# Reading a nanobody interface with a tRNA methyltransferase

The starting design is a 115-residue nanobody set against tRNA (guanine(46)-N(7))-methyltransferase from Actinomycetes.

Target sequence: MSPNRPGGHAVPGLPDDAYRHDGQLTKREVRAVTLARLAPVPGELLWDVGAGAGSVAIEWARAHPECRAIAVEDRPDRAGRIAANAAALGVPDLRVVTGTAPAALAGLAAPDAVFIGGGLTAAGLIETCWEALRPGGRLVANAVTVEGERVLFEAYGRLGGELTRIAVDRAAPVGGFTGWRPQMPVTQWTATRPSAWIASSP

Starting design: QVQLVESGGALVQPGGSLRLSCAASGFTSKILGARWYRQAPGKEREWVAGMNLEDGRTSYEDSVKGRFTISRDDARNTVYLQMNSLKPEDTAVYYCNVYAKKMYWGQGTQVTVSS

Predicted starting complex, target first:
């Protein structure tokens, strides 16, 4: 059964101009890698924390009609834009929560996957998301600032997982020639909530 | 000193009810969110219920919806979990978790449901 969605494609990585945004957008190449790590599964719930334009939540929800997402964004103007993007891209029922993480996360159902695209320096955010994940769930977090990277490096040291740095250069004019314009690198931390059990009885 | 103390865990028969309490003391920051978790023997800790203490929004794990209710008493700085229609599968240590600038955990209270 084909999805009946604007844009036509179920594969992540819509062009950046498919989204209305103010510059707070996970760009196409990074978004595609991010969604590959999140690995949408029908019936699973994503928390998209610091959602910006909502592109990660939207493409998660577009992967299958049973993929569910909650986009959390503290700025009301951005939250409204997420809803507009979701409607335009065929997932008008995407849940958008306006509020500051991690406090805004407390009333939300436990997720199978979490993406953190903003707000990493908020005290307790990674711990809140990690403890909220269902067993076997996965957390993906992106940072472009030194302050955000420090949080990811500390989480990596404590929780393990993988660190990846994603650098993208775009062709751009240089006088009458073409050069490469580097983009700010993205540091991505990914981790799966493991289990380590000691069997016991009540 | 910051403390979260759970109480109310007991041995009950299937179909019974319990109310768990999580009393918070020593906090200098406002408590903004609360959650209950449980951990059965040999299993990972799992989320049970949560409440946003700023707007009252709640959510529940599917297996407890309609049977468990999270609530609060701001005057006593206490969060509750009312557990009705208890089943053997609900047997676990129950933990309170709150957010107030960082995350805090209680030490847990044992709930046992058996004939």
């Amino acid at each position: 059964m084909s999805p009946n969605r604007p844009g036509g494609h179920a594969v992540p990585g819509l062009p950046d101009d498919a989204y209305r945004h103010d510059g707070q957008l996970t760009k196409r190449e990074v978004r595609a890698v991010t969604l590959a790590r999140l690995a949408p599964v029908p019936g699973e719930l994503l928390w998209d924390v610091g959602a910006g334009a909502g592109s990660v939540a939207i493409e998660w929800a577009r992967a299958h009609p049973e993929c569910r997402a909650i986009a959390v964004e503290d700025r009301p103007d951005r939250a409204g834009r997420i809803a507009a993007n979701a409607a335009a891209l065929g997932v008008p029922d995407l849940r958008v929560v306006t509020g500051t993480a991690p406090a805004a996360l407390a009333g939300l159902a436990a997720p199978d996957a979490v993406f953190i695209g903003g707000g990493l320096t908020a005290a307790g955010l990674i711990e809140t998301c990690w403890e909220a994940l269902r067993p076997g769930g996965r957390l993906v977090a992106n940072a472009v600032t030194v302050e955000g990277e420090r949080v990811l490096f500390e989480a990596y040291g404590r929780l393990g997982g993988e660190l990846t740095r994603i650098a993208v250069d775009r062709a751009a004019p240089v006088g009458g020639f073409t050069g490469w314009r580097p983009q700010m690198p993205v540091t991505q931390w990914t981790a799966t909530r493991p289990s380590a059990w000691i069997a016991s009885s009540p | 000193q910051v403390q979260l103390v759970e109480s109310g865990g007991a041995l009950v028969q299937p179909g019974g009810s319990l109310r768990l309490s999580c009393a918070a003391s020593g906090f200098t920051s406002k408590i903004l969110g609360a959650r209950w978790y449980r951990q059965a023997p040999g299993k990972e800790r799992e989320w049970v219920a949560g409440m946003n203490l700023e707007d009252g929004r709640t959510s529940y794990e599917d297996s407890v919806k309609g049977r468990f209710t999270i609530s609060r008493d701001d005057a006593r700085n206490t969060v509750y979990l009312q557990m009705n229609s208890l089943k053997p599968e609900d047997t676990a240590v129950y933990y309170c978790n709150v957010y107030a600038k960082k995350m805090y955990w209680g030490q847990g209270t044992q709930v046992t449901v058996s004939s």

Numbering is sequential along each chain. Structures and outcomes alike come from computer prediction, not from experiment.

The binder's CDRs lie along target Pro102 to Ala109, a short helix and the loop after it. Framework residues reach target Glu131, Arg134 and Trp197. This design is the first running best.

## 1. R57K + K101Y

Binder Arg57 (CDR2) sits near the like charge of target Arg95, while Lys101 (CDR3) grazes target Ala123 and Gly124. What do lysine and tyrosine do here?

The variant is predicted to bind far worse, with no reliable pose. Lysine keeps the positive charge and tyrosine adds a ring, but neither can be singled out.

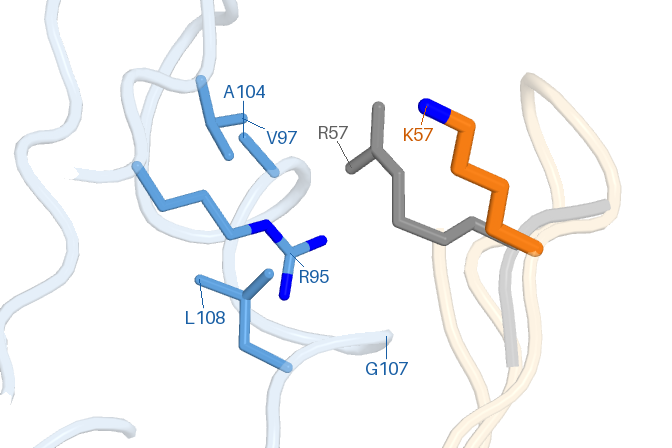
R57K near target Arg95 and Val97, with the old side chain gray, the new one orange and target residues blue. The close-ups each come from a single predicted structure, whose polar contacts are dashed; the text counts only contacts that most of the models share.

## 2. L32I + R35Y

In CDR1, Leu32 packs against target Ala103, and Arg35 touches target Ala106 and hydrogen-bonds to the Leu105 backbone. How does this pair of edits fare?

It is predicted to diminish binding sharply, leaving placement uncertain. Tyrosine may miss arginine's backbone bond, or isoleucine's branching may fit poorly.

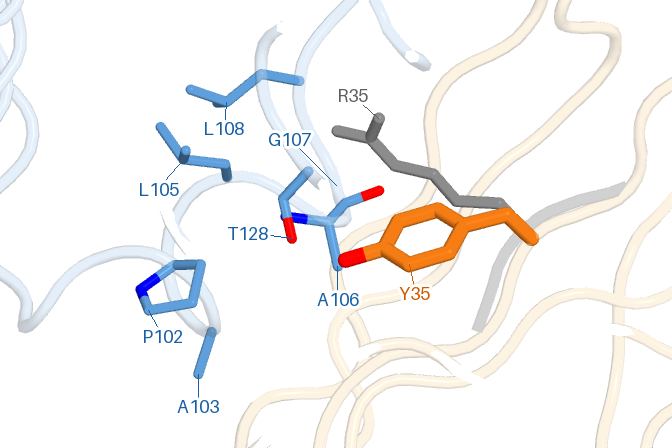
R35Y beside target Leu105 and Ala106.

## 3. G33R + T58N

Binder Gly33 (CDR1) and Thr58 (CDR2) only brush target Ala106 and Gly107, respectively. What follows from changing them?

A much weaker binder is expected, and no dependable pose emerges. Arginine may crowd a space that suits glycine, though Asn58 could also contribute.

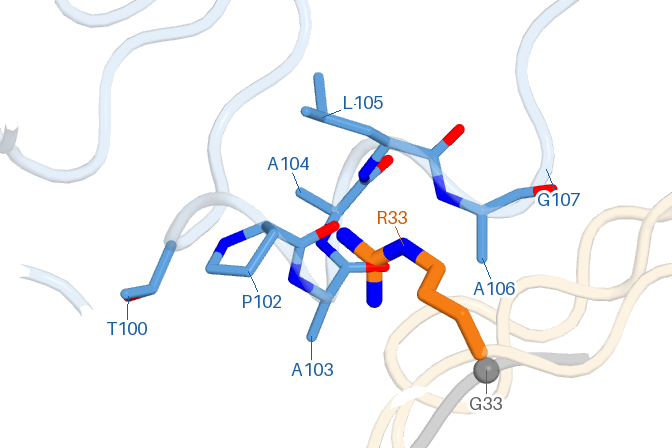
G33R beside target Ala103 and Ala106.

## 4. G33I + Y99F

Binder Gly33 skims target Ala106. Tyr99 (CDR3) rests on target Pro102 and Ala103 and hydrogen-bonds to the Ala123 backbone. How do two hydrophobic replacements compare?

They are predicted to be strongly deleterious, and the pose is unresolved. Phenylalanine lacks tyrosine's hydroxyl and isoleucine adds bulk, so either could matter.

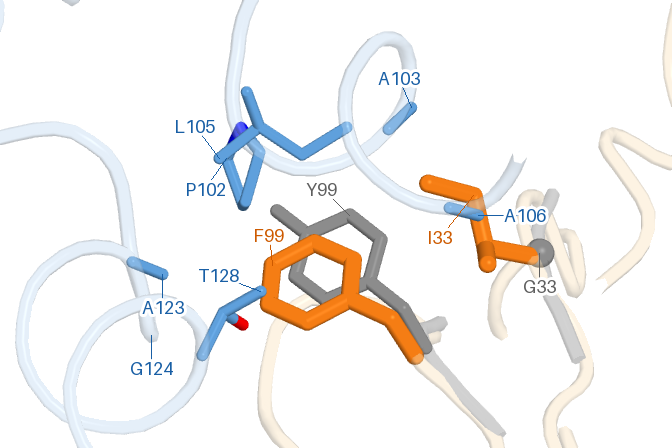
Y99F and G33I near target Pro102, Ala106 and Ala123.

## 5. Y99R + K101R

Binder Tyr99 contacts target Pro102, Ala103 and Ala123, while Lys101 hardly reaches the target. What happens with arginine at both?

Predicted binding is far worse, without a trustworthy pose. Losing a ring from a nonpolar patch is a plausible cause, although it is not tested alone.

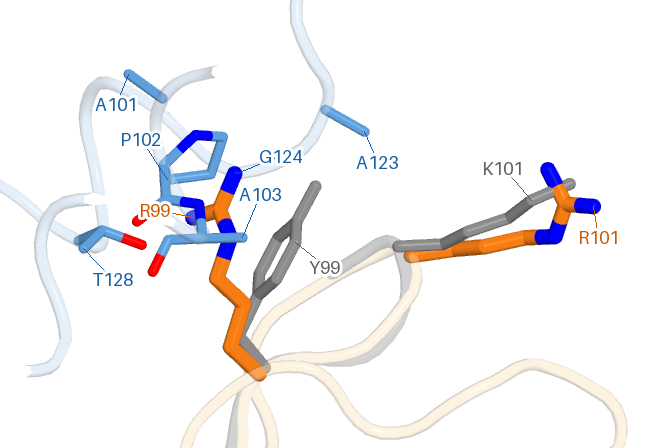
Y99R and K101R near target Pro102, Ala103 and Gly124.

## 6. R35W + L53F

Binder Arg35 bonds to the target's Leu105 backbone and touches Ala106, while Leu53 (CDR2) has no steady contact. What do two aromatic residues bring?

They are predicted to boost binding, and the variant becomes the running best. Trp35 packs against target Ala106 and Thr128, while Phe53 makes no lasting contact.

Binder Asn52 and Arg57 gain bonds to the target backbone at Ala103 and Ala104, respectively, while Met51 and Ser59 lose theirs to Ala106 and Ala109. The ring at 35 may reseat CDR2, though Phe53 could act indirectly.

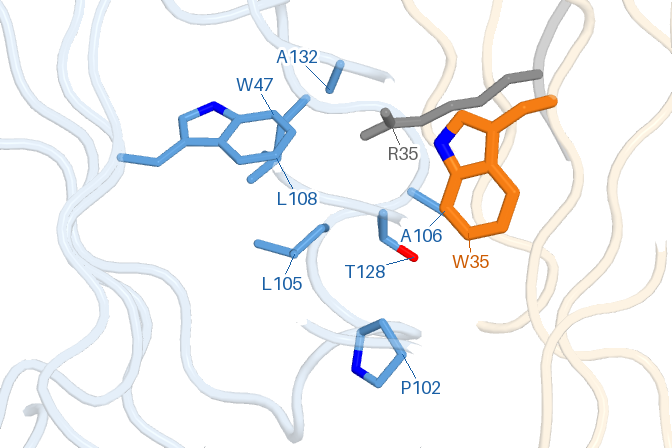
R35W beside target Ala106 and Thr128.

## 7. G50D + S59Y

In CDR2, Gly50 grazes target Gly107, and Ser59 nestles against target Gly107 and Leu108, hydrogen-bonding to their backbone. What is the effect of larger residues?

The variant is expected to be a far weaker binder and has no clear pose. Either an aspartate's charge or a tyrosine's bulk could disrupt this close approach.

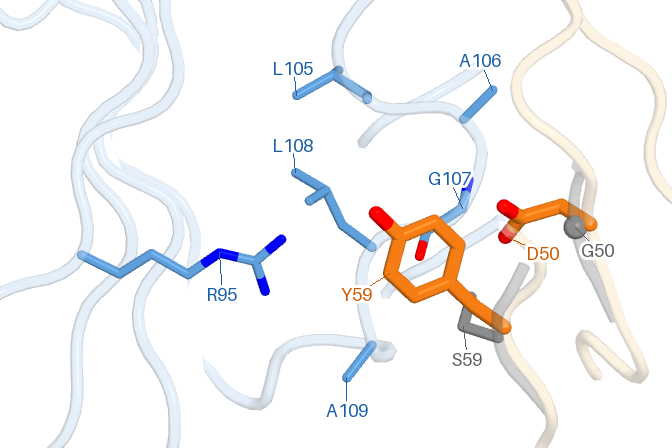
S59Y and G50D beside target Gly107 and Leu108.

## 8. S59R

Binder Ser59 bonds to the backbone of target Gly107 and Leu108. How does arginine, another hydrogen-bond donor, compare?

This single edit is predicted to diminish binding greatly, and no convincing pose remains. Arginine is probably too long for a site where serine reaches the backbone at close range.

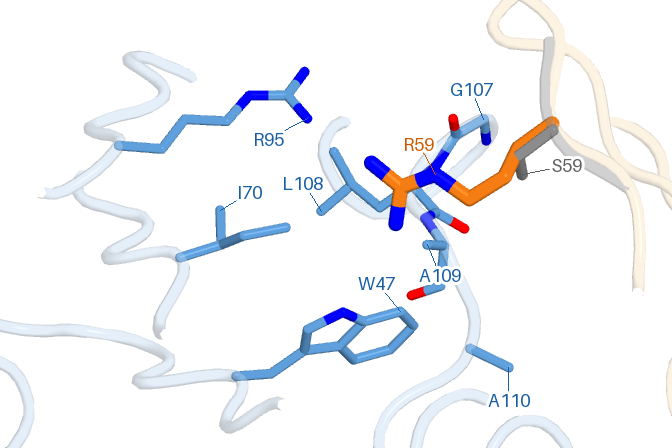
S59R near target Arg95, Gly107 and Leu108.

## 9. W35L + M51S

Binder Trp35 lies against target Ala106 and Thr128, while Met51 (CDR2) lightly touches target Ala106 and Gly107. What comes of shrinking both?

The pair is predicted to be highly deleterious, with the binder's position in doubt. Leucine offers neither tryptophan's breadth nor arginine's hydrogen bonds, and Ser51 may support CDR2 less well.

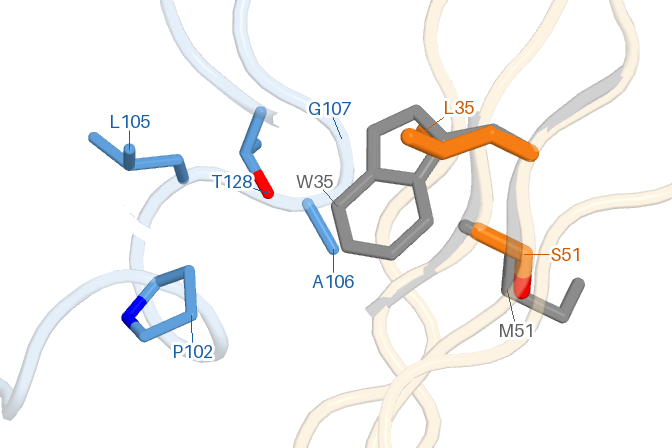
W35L and M51S near target Ala106 and Thr128.

## 10. M103L

In the running best, Met103 (CDR3) packs against target Gly124. Does leucine change anything?

The variant is predicted to bind better and becomes the running best. Leu103 keeps the Gly124 contact and adds target Glu127. Its branched, less flexible side chain may fit the start of that helix more snugly.

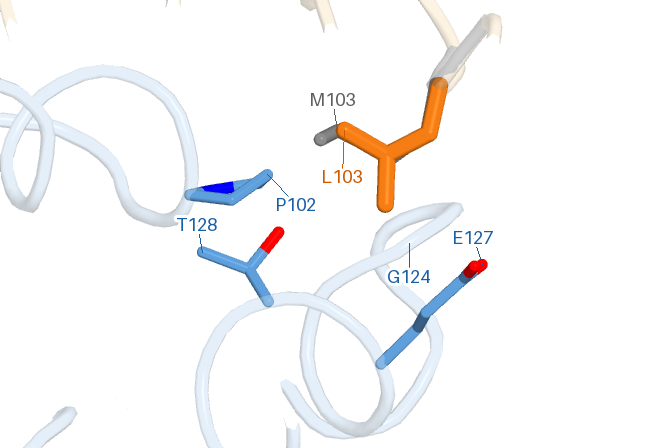
M103L beside target Gly124 and Glu127.

## 11. R57E + S59V

Binder Arg57 lies near target Arg95 and bonds to the Ala104 and Ala106 backbone. It and Ser59 both touch target Gly107 and Leu108. What results from a charge reversal plus a valine?

Binding is predicted to be much worse. The pose shifts, neither new residue holds a steady contact, and binder Asn52 loses its bond to target Ala103. Neither side chain can donate a hydrogen bond, which may outweigh any attraction to Arg95.

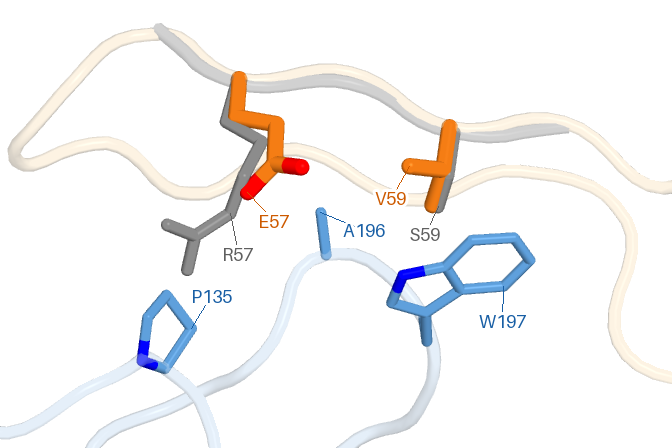
R57E and S59V, with target Pro135, Ala196 and Trp197 drawn.

## 12. N52L + S59G

Binder Asn52 (CDR2) touches target Ala106 and bonds to the Ala103 backbone, while Ser59 bonds to target Gly107 and Leu108. How do leucine and glycine fare?

A far weaker binder is expected, with no settled pose. Both edits remove hydrogen-bonding groups, but their separate costs are unknown.

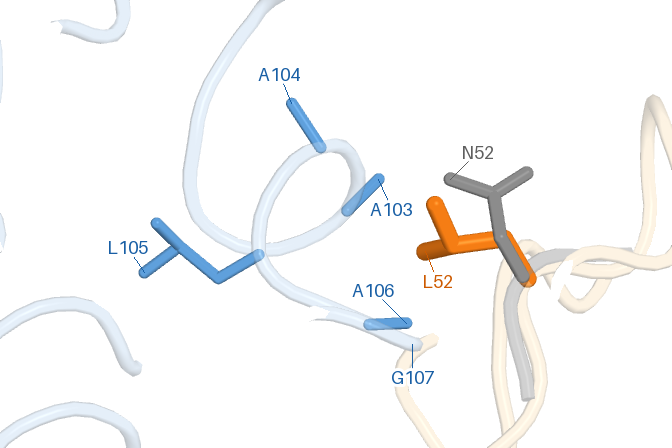
N52L beside target Ala103 and Ala106.

## 13. W35R

Binder Trp35 packs against target Ala106 and Thr128. What does restoring arginine do?

It is predicted to diminish binding. Arg35 bonds to the target backbone at Leu105 and Leu108, and binder Met51 regains its bond to Ala106. However, Asn52 loses its contacts with target Ala103 and Ala106, and Arg57 its bond to Ala104. This suggests that tryptophan supports the arrangement in which Asn52 engages.

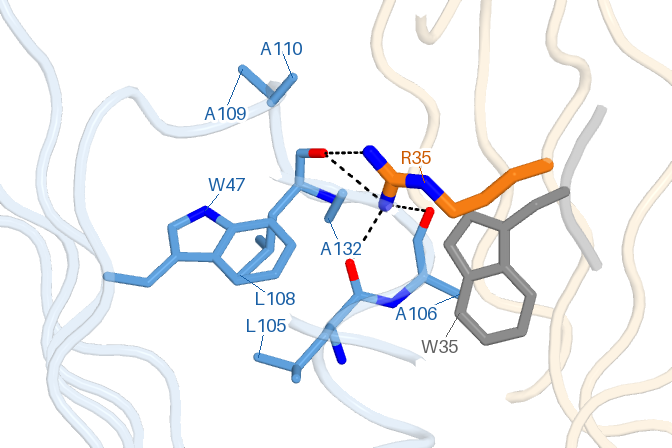
W35R beside target Leu105, Ala106 and Leu108.

## 14. N52A + R57Q

Binder Asn52 bonds to the target backbone at Ala103, and Arg57 at Ala104 and Ala106. What happens when both are shortened?

The change is predicted to be severely deleterious, and no reliable pose is found. With Trp35 present, CDR2 may depend on these bonds, though neither edit is isolated.

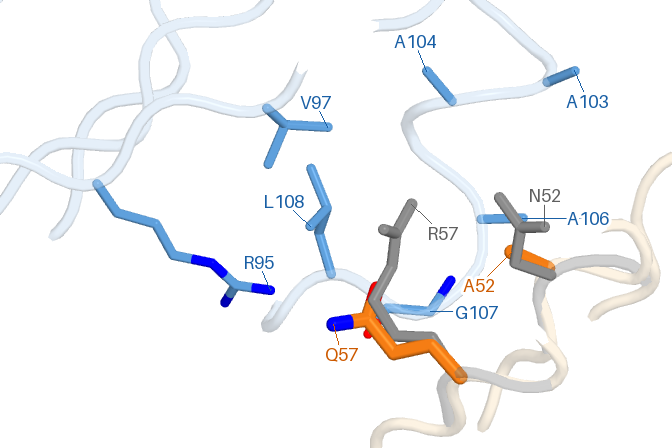
R57Q and N52A near target Arg95, Ala103 and Ala104.

## 15. W35R + N52A

Binder Trp35 touches target Ala106 and Thr128, while Asn52 touches Ala106 and bonds to Ala103. How do these two familiar edits behave together?

They are predicted to boost binding, giving a new running best. Arg35 bonds to the target backbone at Leu105, Ala106 and Leu108, and Ala52 packs against target Ala104. Binder Met51 recovers its Ala106 bond, although some framework contacts are lost.

Since W35R alone is predicted to bind worse, Ala52 makes the difference alongside Arg35. Its small side chain probably lets the binder settle where arginine bonds most fully.

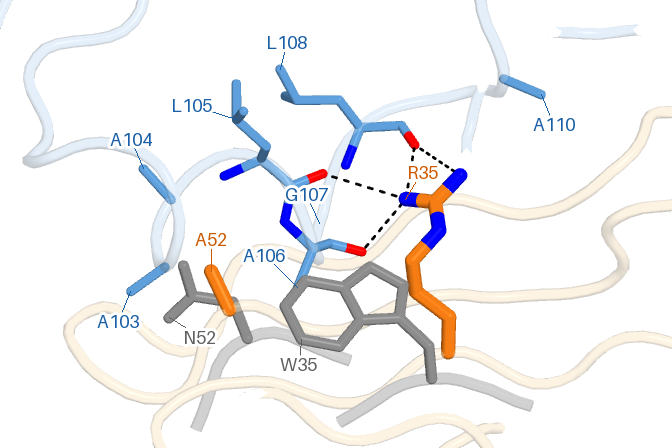
W35R and N52A along target Ala104 to Leu108.

## 16. L32M + S59N

Binder Leu32 packs against target Ala103, while Ser59 now bonds to the target's Gly107 and Ala109 backbone and touches Leu108. What do methionine and asparagine do?

The variant is predicted to bind worse. Met32 only grazes Ala103, and Asn59 keeps the Leu108 contact without the hydrogen bonds. Either loss could account for the decline.

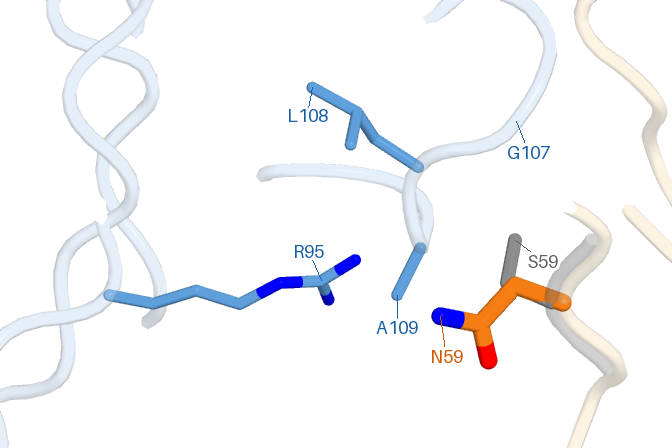
S59N beside target Gly107, Leu108 and Ala109.

## What this target wants

The overall best is variant 15, carrying N52A + L53F + M103L relative to the start. It has a confidently modelled interface and is predicted to bind far better than the starting design.

Final design: QVQLVESGGALVQPGGSLRLSCAASGFTSKILGARWYRQAPGKEREWVAGMAFEDGRTSYEDSVKGRFTISRDDARNTVYLQMNSLKPEDTAVYYCNVYAKKLYWGQGTQVTVSS

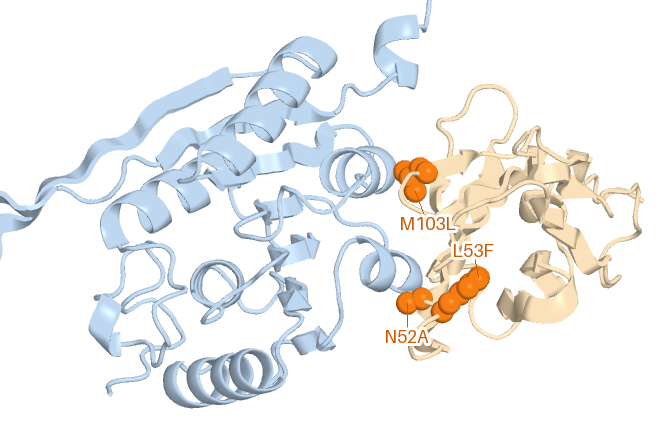
The final complex, with the target pale blue, the binder pale orange and side chains that differ from the start as orange spheres.

The predictions favor hydrogen bonds to the target's exposed backbone from Leu105 to Ala109, supplied by binder Arg35, Ser59 and the Met51 backbone. Positions 35 and 52 are best chosen together: tryptophan suits Asn52, while arginine with the small Ala52 does better still.

Nonpolar packing surrounds these bonds. Binder Leu32 and Tyr99 cover target Ala103, with Tyr99 also bonding to Ala123, and binder Trp47 covers Ala109 and Ala110. Leucine is favored over methionine at binder position 103, where it ends up against target Thr128 and Glu131. Framework Trp105 also touches Glu131, and Glu44 bonds to target Ser195 through Trp197. Phe53 has no demonstrated role.

The predictions argue against replacing binder Ser59, most directly with arginine. They also discourage enlarging Gly33 or Gly50, altering Tyr99, or replacing Arg57 despite its like-charged neighbor, although those warnings rest on paired edits.